The target is an HTH hxlR-type domain-containing protein.

Target sequence: MRAKSFAGMTCSVAGALEAIGDRWAVLLLRDLALGLSRYDDLQASTGMPTTTLSTRLKHLEGAGLVARRPYQDNPPRFEYRLTEKGRDLWKVTTALREWGDRWNTNGLGAPTIEMVDARSGRPVVLALVDAETGEPVPRERARLRPGPAASPDVKRLLGETR

Starting binder sequence: GYEKYESEDGEVYLYYNPDNGTLMAEVPKLRLLLYVDGNELDIYYKGDAYPFEFASREEAVALLLEVAQNPASYKEALRRYGIDLD

Predicted complex (target, then binder):
């Protein structure tokens, strides 16, 4: 028998990756969140060939992350917008940007985009907080445990320390 | 999954995905891509996206193939199906 993969533990991550697709789709999600909506604007921003852009937008639409909306009637033309499900990926793109900035992946030595508190103007960052109290939790104290839907393989991996 | 086919003169590319049955025809010099998924035809043309729905997949594919076979006459092919992209 082949040993089971981390399917139960990574099921939600794998599902999220399947919904998103690839690196091009992530860049489209970023651009849509920044307010780009027209096909040619998305193409100019990402540099994708037409076939790649078209297939990635269709994929995101099929995954429920992107919707088409008409903006002209004669001839009919449509633009792209994030759905509620698509907008909820803002933490993922933010985390990618924070990691990319930390490791200077763009080679510029500084961020090109910053997230700030609209009220104070100060930069904000992603952090772990206690889900009940809202108090910060250092990454060093964070632990994974089996969830309510954990498979036996996940329970064995995470819940049994011998 | 897309299988890519090139016309003899290099002007047209066809892409077919046997896993889901989607079909594309690309004419780069015209900045034109036709994308058939089921009975839907999306046309990407000169930076804009145009959605169309046909009565059947066979009709959408027929238009796509007609454009691919004679891209110089693409506007006539589109007009026969009631499509005018300017």
């Amino acid at each position: 028998m082949r040993a089971k993969s981390f399917a139960g533990m990574t099921c939600s991550v794998a599902g999220a990756l399947e919904a998103i697709g690839d690196r091009w789709a992530v860049l489209l999600l970023r651009d849509l969140a920044l307010g780009l909506s027209r096909y040619d604007d998305l193409q100019a921003s990402t540099g994708m060939p037409t076939t790649t852009l078209s297939t990635r937008l269709k994929h995101l639409e099929g995954a429920g992350l992107v919707a088409r909306r008409p903006y002209q009637d004669n001839p009919p033309r449509f633009e792209y917008r994030l759905t509620e499900k698509g907008r909820d990926l803002w933490k993922v793109t933010t985390a990618l940007r924070e990691w990319g900035d930390r490791w200077n992946t763009n080679g510029l030595g500084a961020p090109t985009i910053e997230m700030v508190d609209a009220r104070s103007g100060r930069p904000v960052v992603l952090a772990l907080v206690d889900a009940e109290t809202g108090e910060p939790v250092p990454r060093e104290r964070a632990r994974l445990r089996p969830g309510p839907a954990a498979s036996p393989d996940v329970k064995r991996l995470l819940g049994e320390t011998r | 999954g897309y299988e890519k086919y090139e016309s003899e003169d290099g002007e047209v590319y066809l892409y077919y995905n046997p896993d889901n049955g989607t079909l594309m025809a690309e004419v780069p010099k015209l900045r034109l891509l036709l994308y058939v998924d089921g009975n839907e035809l999306d046309i990407y043309y000169k930076g804009d996206a145009y959605p169309f729905e046909f009565a059947s997949r066979e009709e959408a594919v027929a238009l796509l193939l007609e454009v691919a076979q004679n891209p110089a006459s693409y506007k006539e092919a589109l007009r026969r199906y009631g499509i005018d992209l300017d």

Every structure and every effect on binding described here comes from computational prediction rather than a laboratory test.

In what direction, if any, would E40G with G47N move predicted binding? Downward. In the starting binder, which is the first baseline, Glu40 forms salt bridges with the target's Lys58 and Arg68, and loop residue Gly47 hydrogen-bonds backbone to backbone with the target's Asp40. The variant has no reliably modelled placement, so neither substitution can be singled out.

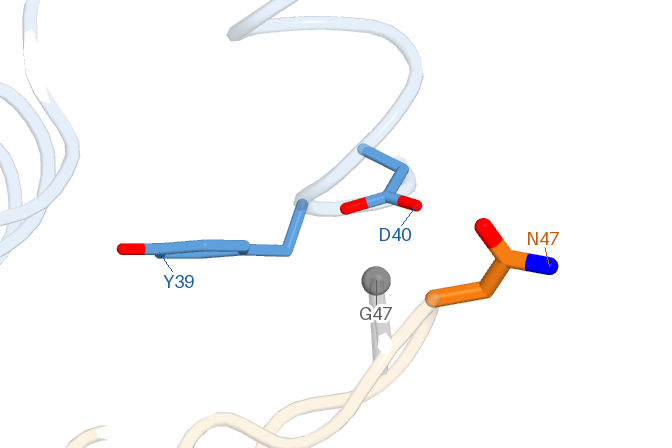
G47N beside the target's Tyr39 and Asp40, with the old residue in gray, the new in orange and target residues in blue. In every panel, a dashed line is a polar contact in that particular model; some don't hold up in repeat predictions, and the text doesn't count them.

How does the variant with Y2E and Y44R fare against the baseline in the predictions? It fares worse. The binder's Tyr2 rests on the target's Thr55, and its Tyr44 on Tyr39 and Ser54. Trading these rings for flexible, charged side chains may remove useful packing, but the variant's position is too uncertain to tell.

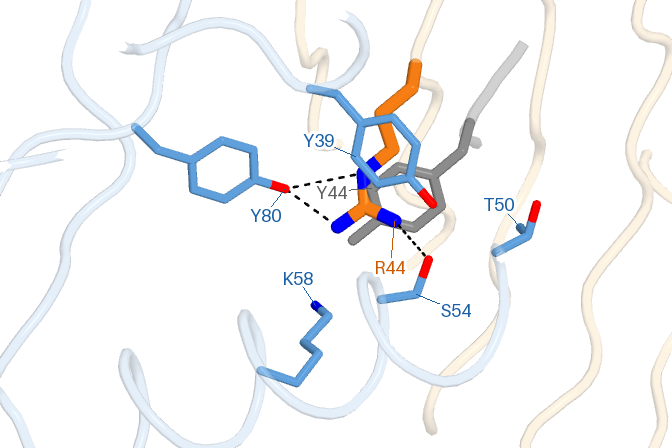
Y44R near the target's Tyr39, Thr50, Ser54, Lys58 and Tyr80.

Does Y35F push predicted affinity up or down? Up. On the binder's fourth strand, Phe35 lies against the target's helical Ser54, Thr55 and Lys58, just as tyrosine does, and the binder's Asp37 gains a salt bridge to Lys58. The ring appears sufficient, and dropping the hydroxyl may spare the cost of burying a polar group. This variant becomes the baseline.

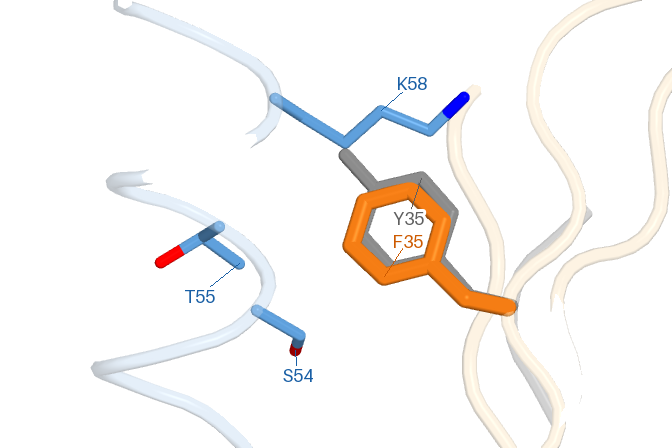
Y35F with the target's Ser54, Thr55 and Lys58.

Is the F52Q variant predicted to bind more tightly than the baseline? No, far less tightly. Phe52, on the binder's sixth strand, packs against the target's Pro76, whereas glutamine finds no lasting partner. The binder's Ala49 also loses its packing and backbone hydrogen bond with the target's Phe78, suggesting that the ring helps seat this whole strand.

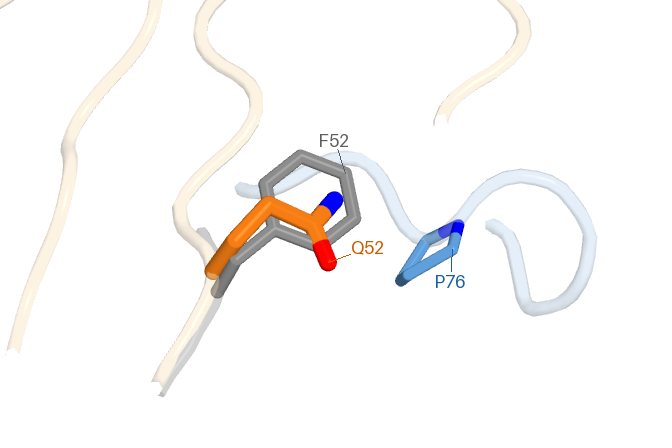
F52Q near the target's Pro76.

Should R31W with Y50W be considered a predicted gain of binding? No, it is a large loss. The binder's Arg31 only grazes the target's Asp40, and Trp31 makes no steady contact. The binder's Tyr50 lies against the target's Pro75 and Arg77 and hydrogen-bonds to the latter, while Trp50 instead packs on Pro76 and bonds to its backbone. Ala49's backbone bond to the target's Phe78 also goes. The larger ring may dislodge the strand, though R31W could contribute.

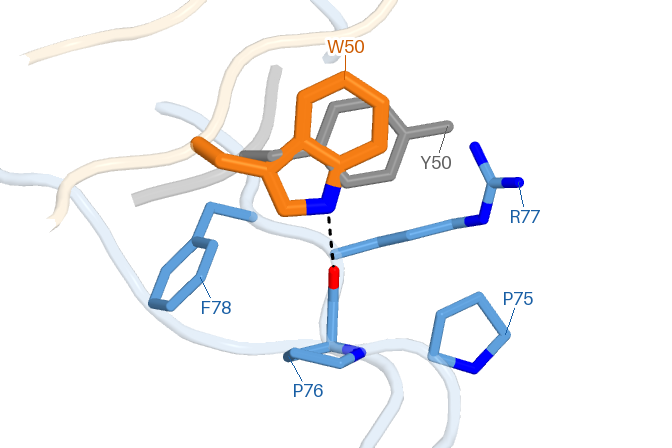
Y50W beside the target's Pro75, Pro76, Arg77 and Phe78.

Which way, if any, would A49D move predicted binding? Downward. The binder's Asp49 gains a salt bridge to the target's Arg68 and both packs against and hydrogen-bonds to Tyr80. However, it gives up alanine's packing and backbone bond with Phe78, and the binder's Tyr44 loses its hydrogen bond to Tyr80. The new polar contacts apparently cannot repay the lost fit of a small residue.

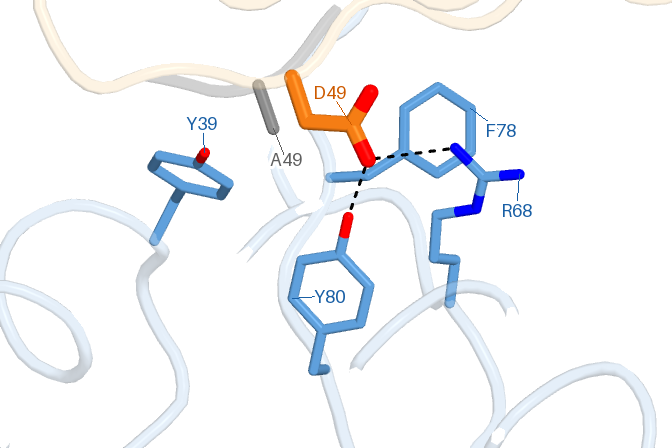
A49D among the target's Tyr39, Arg68, Phe78 and Tyr80.

How is the D42W variant expected to fare compared with the baseline? It fares far worse. Asp42, on the binder's fifth strand, pairs with the target's positively charged Lys58 and Arg68. With tryptophan, no dependable complex emerges. Lost charge and added bulk are both plausible causes.

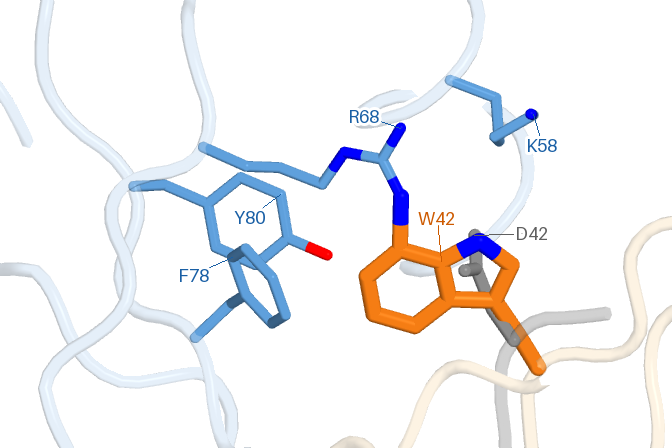
D42W near the target's Lys58, Arg68, Phe78 and Tyr80.

Do Y2F and F52L together push predicted affinity up or down? Down. The binder's Phe2 keeps tyrosine's contact with the target's Thr55, but Leu52 fails to hold Pro76, which the binder's Ile83 now touches. Asp37's salt bridge to the target's Lys58 is lost too. Because glutamine also loses Pro76, F52L is the likelier cause, and a merely hydrophobic side chain may not suffice there.

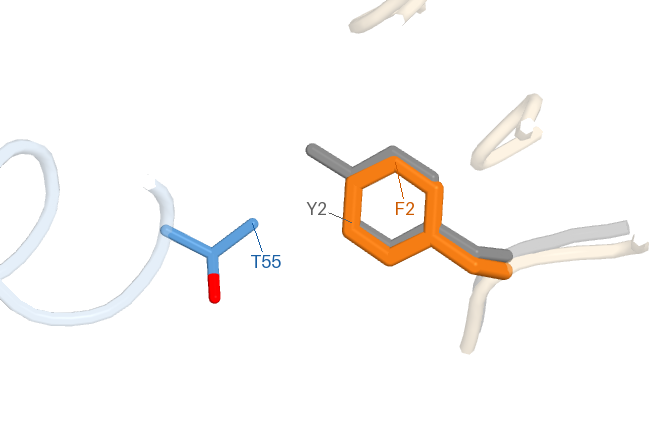
Y2F beside the target's Thr55.

Does the L33F variant bind more tightly than the baseline in the predictions? No, much less tightly. Like leucine, Phe33 on the binder's fourth strand touches the target's Thr50 and Thr51. Elsewhere, the binder's Asp37 loses its salt bridge to Lys58, and its Ala49 loses hold of Phe78. The bulkier ring may prop the binder away from the target.

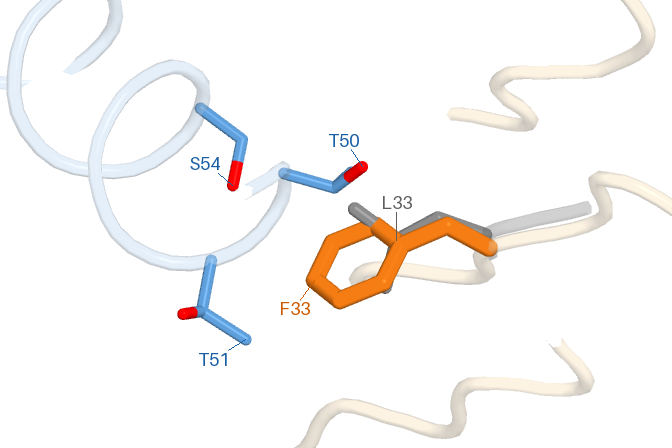
L33F with the target's Thr50, Thr51 and Ser54.

Should G47I count as a gain of binding, as modelled? No, it loses heavily. The baseline's Gly47 makes a backbone bond to the target's Asp40, whereas the variant cannot be placed with confidence. Glycine permits close approach and unusual backbone angles, and branched isoleucine probably hinders one or both.

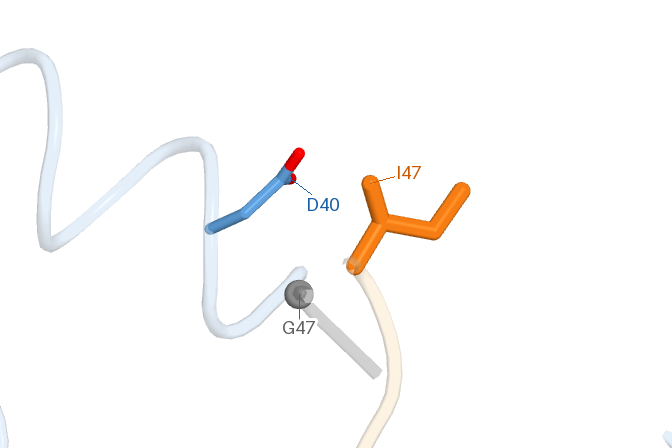
G47I near the target's Asp40.

In what direction would V27I with P51A shift predicted binding? Upward. Binder position 27, on the third strand, has no steady target contact with either residue. Ala51 keeps proline's packing on the target's Phe78 but lets go of Pro76. The binder's Glu40 gains a salt bridge to Arg68, while its Tyr44 loses the bond to Tyr80 and its Ala49 stops packing on Phe78. These mixed changes do not clearly explain the gain. Both substitutions enter the baseline.

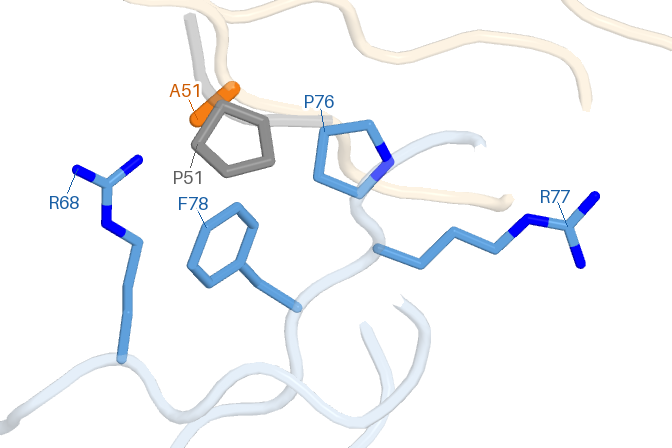
P51A near the target's Arg68, Pro76, Arg77 and Phe78.

How does the variant with D42T and A49L compare with the baseline in predicted binding? It fares worse. The binder's Thr42 offers only a hydrogen bond to the target's Lys58 in place of aspartate's salt bridges to Lys58 and Arg68. Leu49 keeps the backbone bond to the target's Phe78 and packs on Arg68, Phe78 and Tyr80, but leaves Tyr39. Weaker charge pairing may be responsible, although leucine's bulk cannot be ruled out.

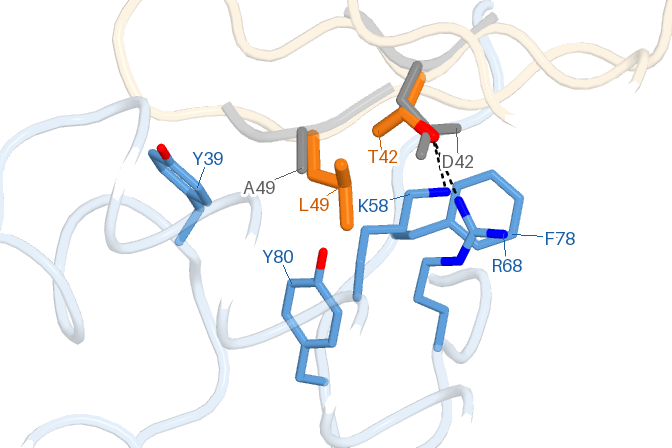
A49L and D42T among the target's Tyr39, Lys58, Arg68, Phe78 and Tyr80.

Would F35T with G47D send predicted affinity up or down? Down, by a wide margin. The binder's Thr35 only brushes the target's Lys58, giving up the ring's coverage of Ser54 and Thr55. Its Asp47 loses glycine's backbone bond and brings a negative charge close to the target's Asp40. Lost packing and repulsion could each account for the drop.

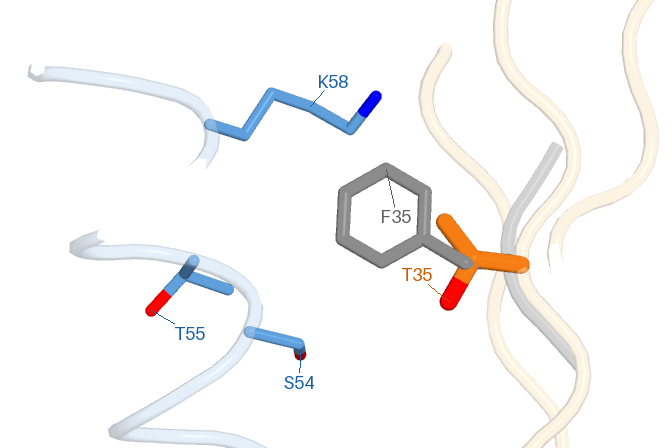
F35T with the target's Ser54, Thr55 and Lys58.

Is the variant with Y2F and A60V expected to bind more tightly than the baseline? Yes, more tightly. The binder's Phe2 still rests on the target's Thr55, and position 60, in the binder's first helix, has no steady target contact before or after. Elsewhere, Tyr44 regains its bond to the target's Tyr80, Ala49 packs on Phe78 again, and Ala51 forms a backbone bond to Pro76, which proline, lacking an amide hydrogen, could not donate. Glu40 loses its bridge to the target's Arg68. The binder may sit better overall, though neither substitution can be credited alone. Both join the baseline.

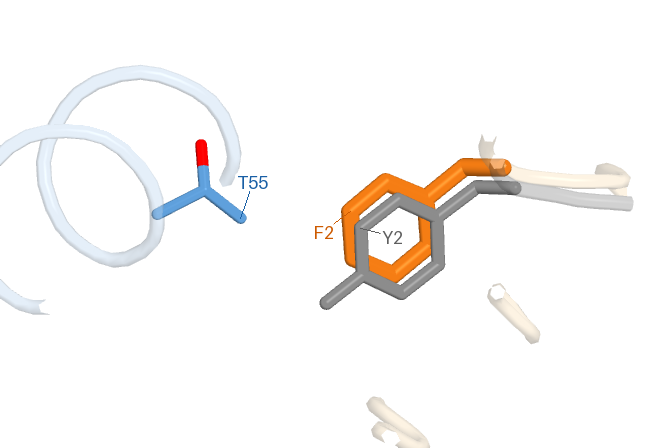
Y2F next to the target's Thr55.

Should L23I be considered a predicted gain of binding? No, it is about neutral. Neither leucine nor isoleucine at this position on the binder's third strand makes steady contact with the target, and the two are alike in size and hydrophobicity. The baseline stays as it is.

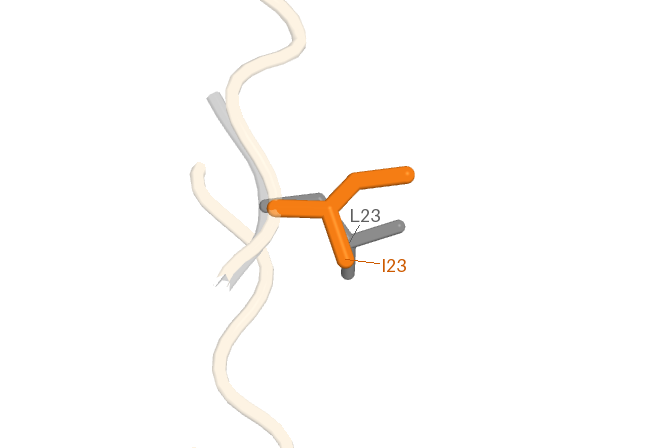
L23I, with no target residue close enough to be drawn.

The best design overall carries Y2F, V27I, Y35F, P51A and A60V. It is predicted to bind far better than the starting design, through a confidently modelled interface.

Final binder sequence: GFEKYESEDGEVYLYYNPDNGTLMAEIPKLRLLLFVDGNELDIYYKGDAYAFEFASREEVVALLLEVAQNPASYKEALRRYGIDLD

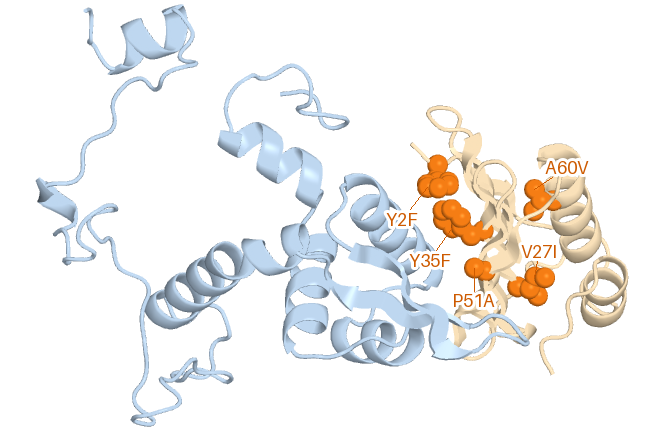
The whole final complex, with the target in pale blue, the binder in pale orange and the side chains that differ from the start as orange spheres.

Against the target helix bearing Thr50, Thr51, Ser54 and Thr55, the predictions favor a well-fitted, largely hydrophobic surface, supplied by the binder's Phe2, Tyr15, Met24, Leu33 and Phe35. Phenylalanine is preferred to tyrosine at position 35, but leucine to phenylalanine at 33. The target's Lys58, Arg68 and Arg77 are met by acidic side chains, the binder's Asp37, Asp42 and Asp48, with the trials supporting Asp42 most directly. The binder's Tyr44 reaches the target's Tyr39, Ser54 and Tyr80.

Along the target's Pro75 to Phe78, the predictions favor small residues at binder positions 49 and 51, with their backbones free to hydrogen-bond, alternating with the rings of Tyr50 and Phe52. Glycine is favored at binder position 47, facing the target's Asp40. They argue against added bulk at positions 33, 42 and 47, removing the ring at 52, and buying a new salt bridge at the cost of backbone pairing with the target's Phe78.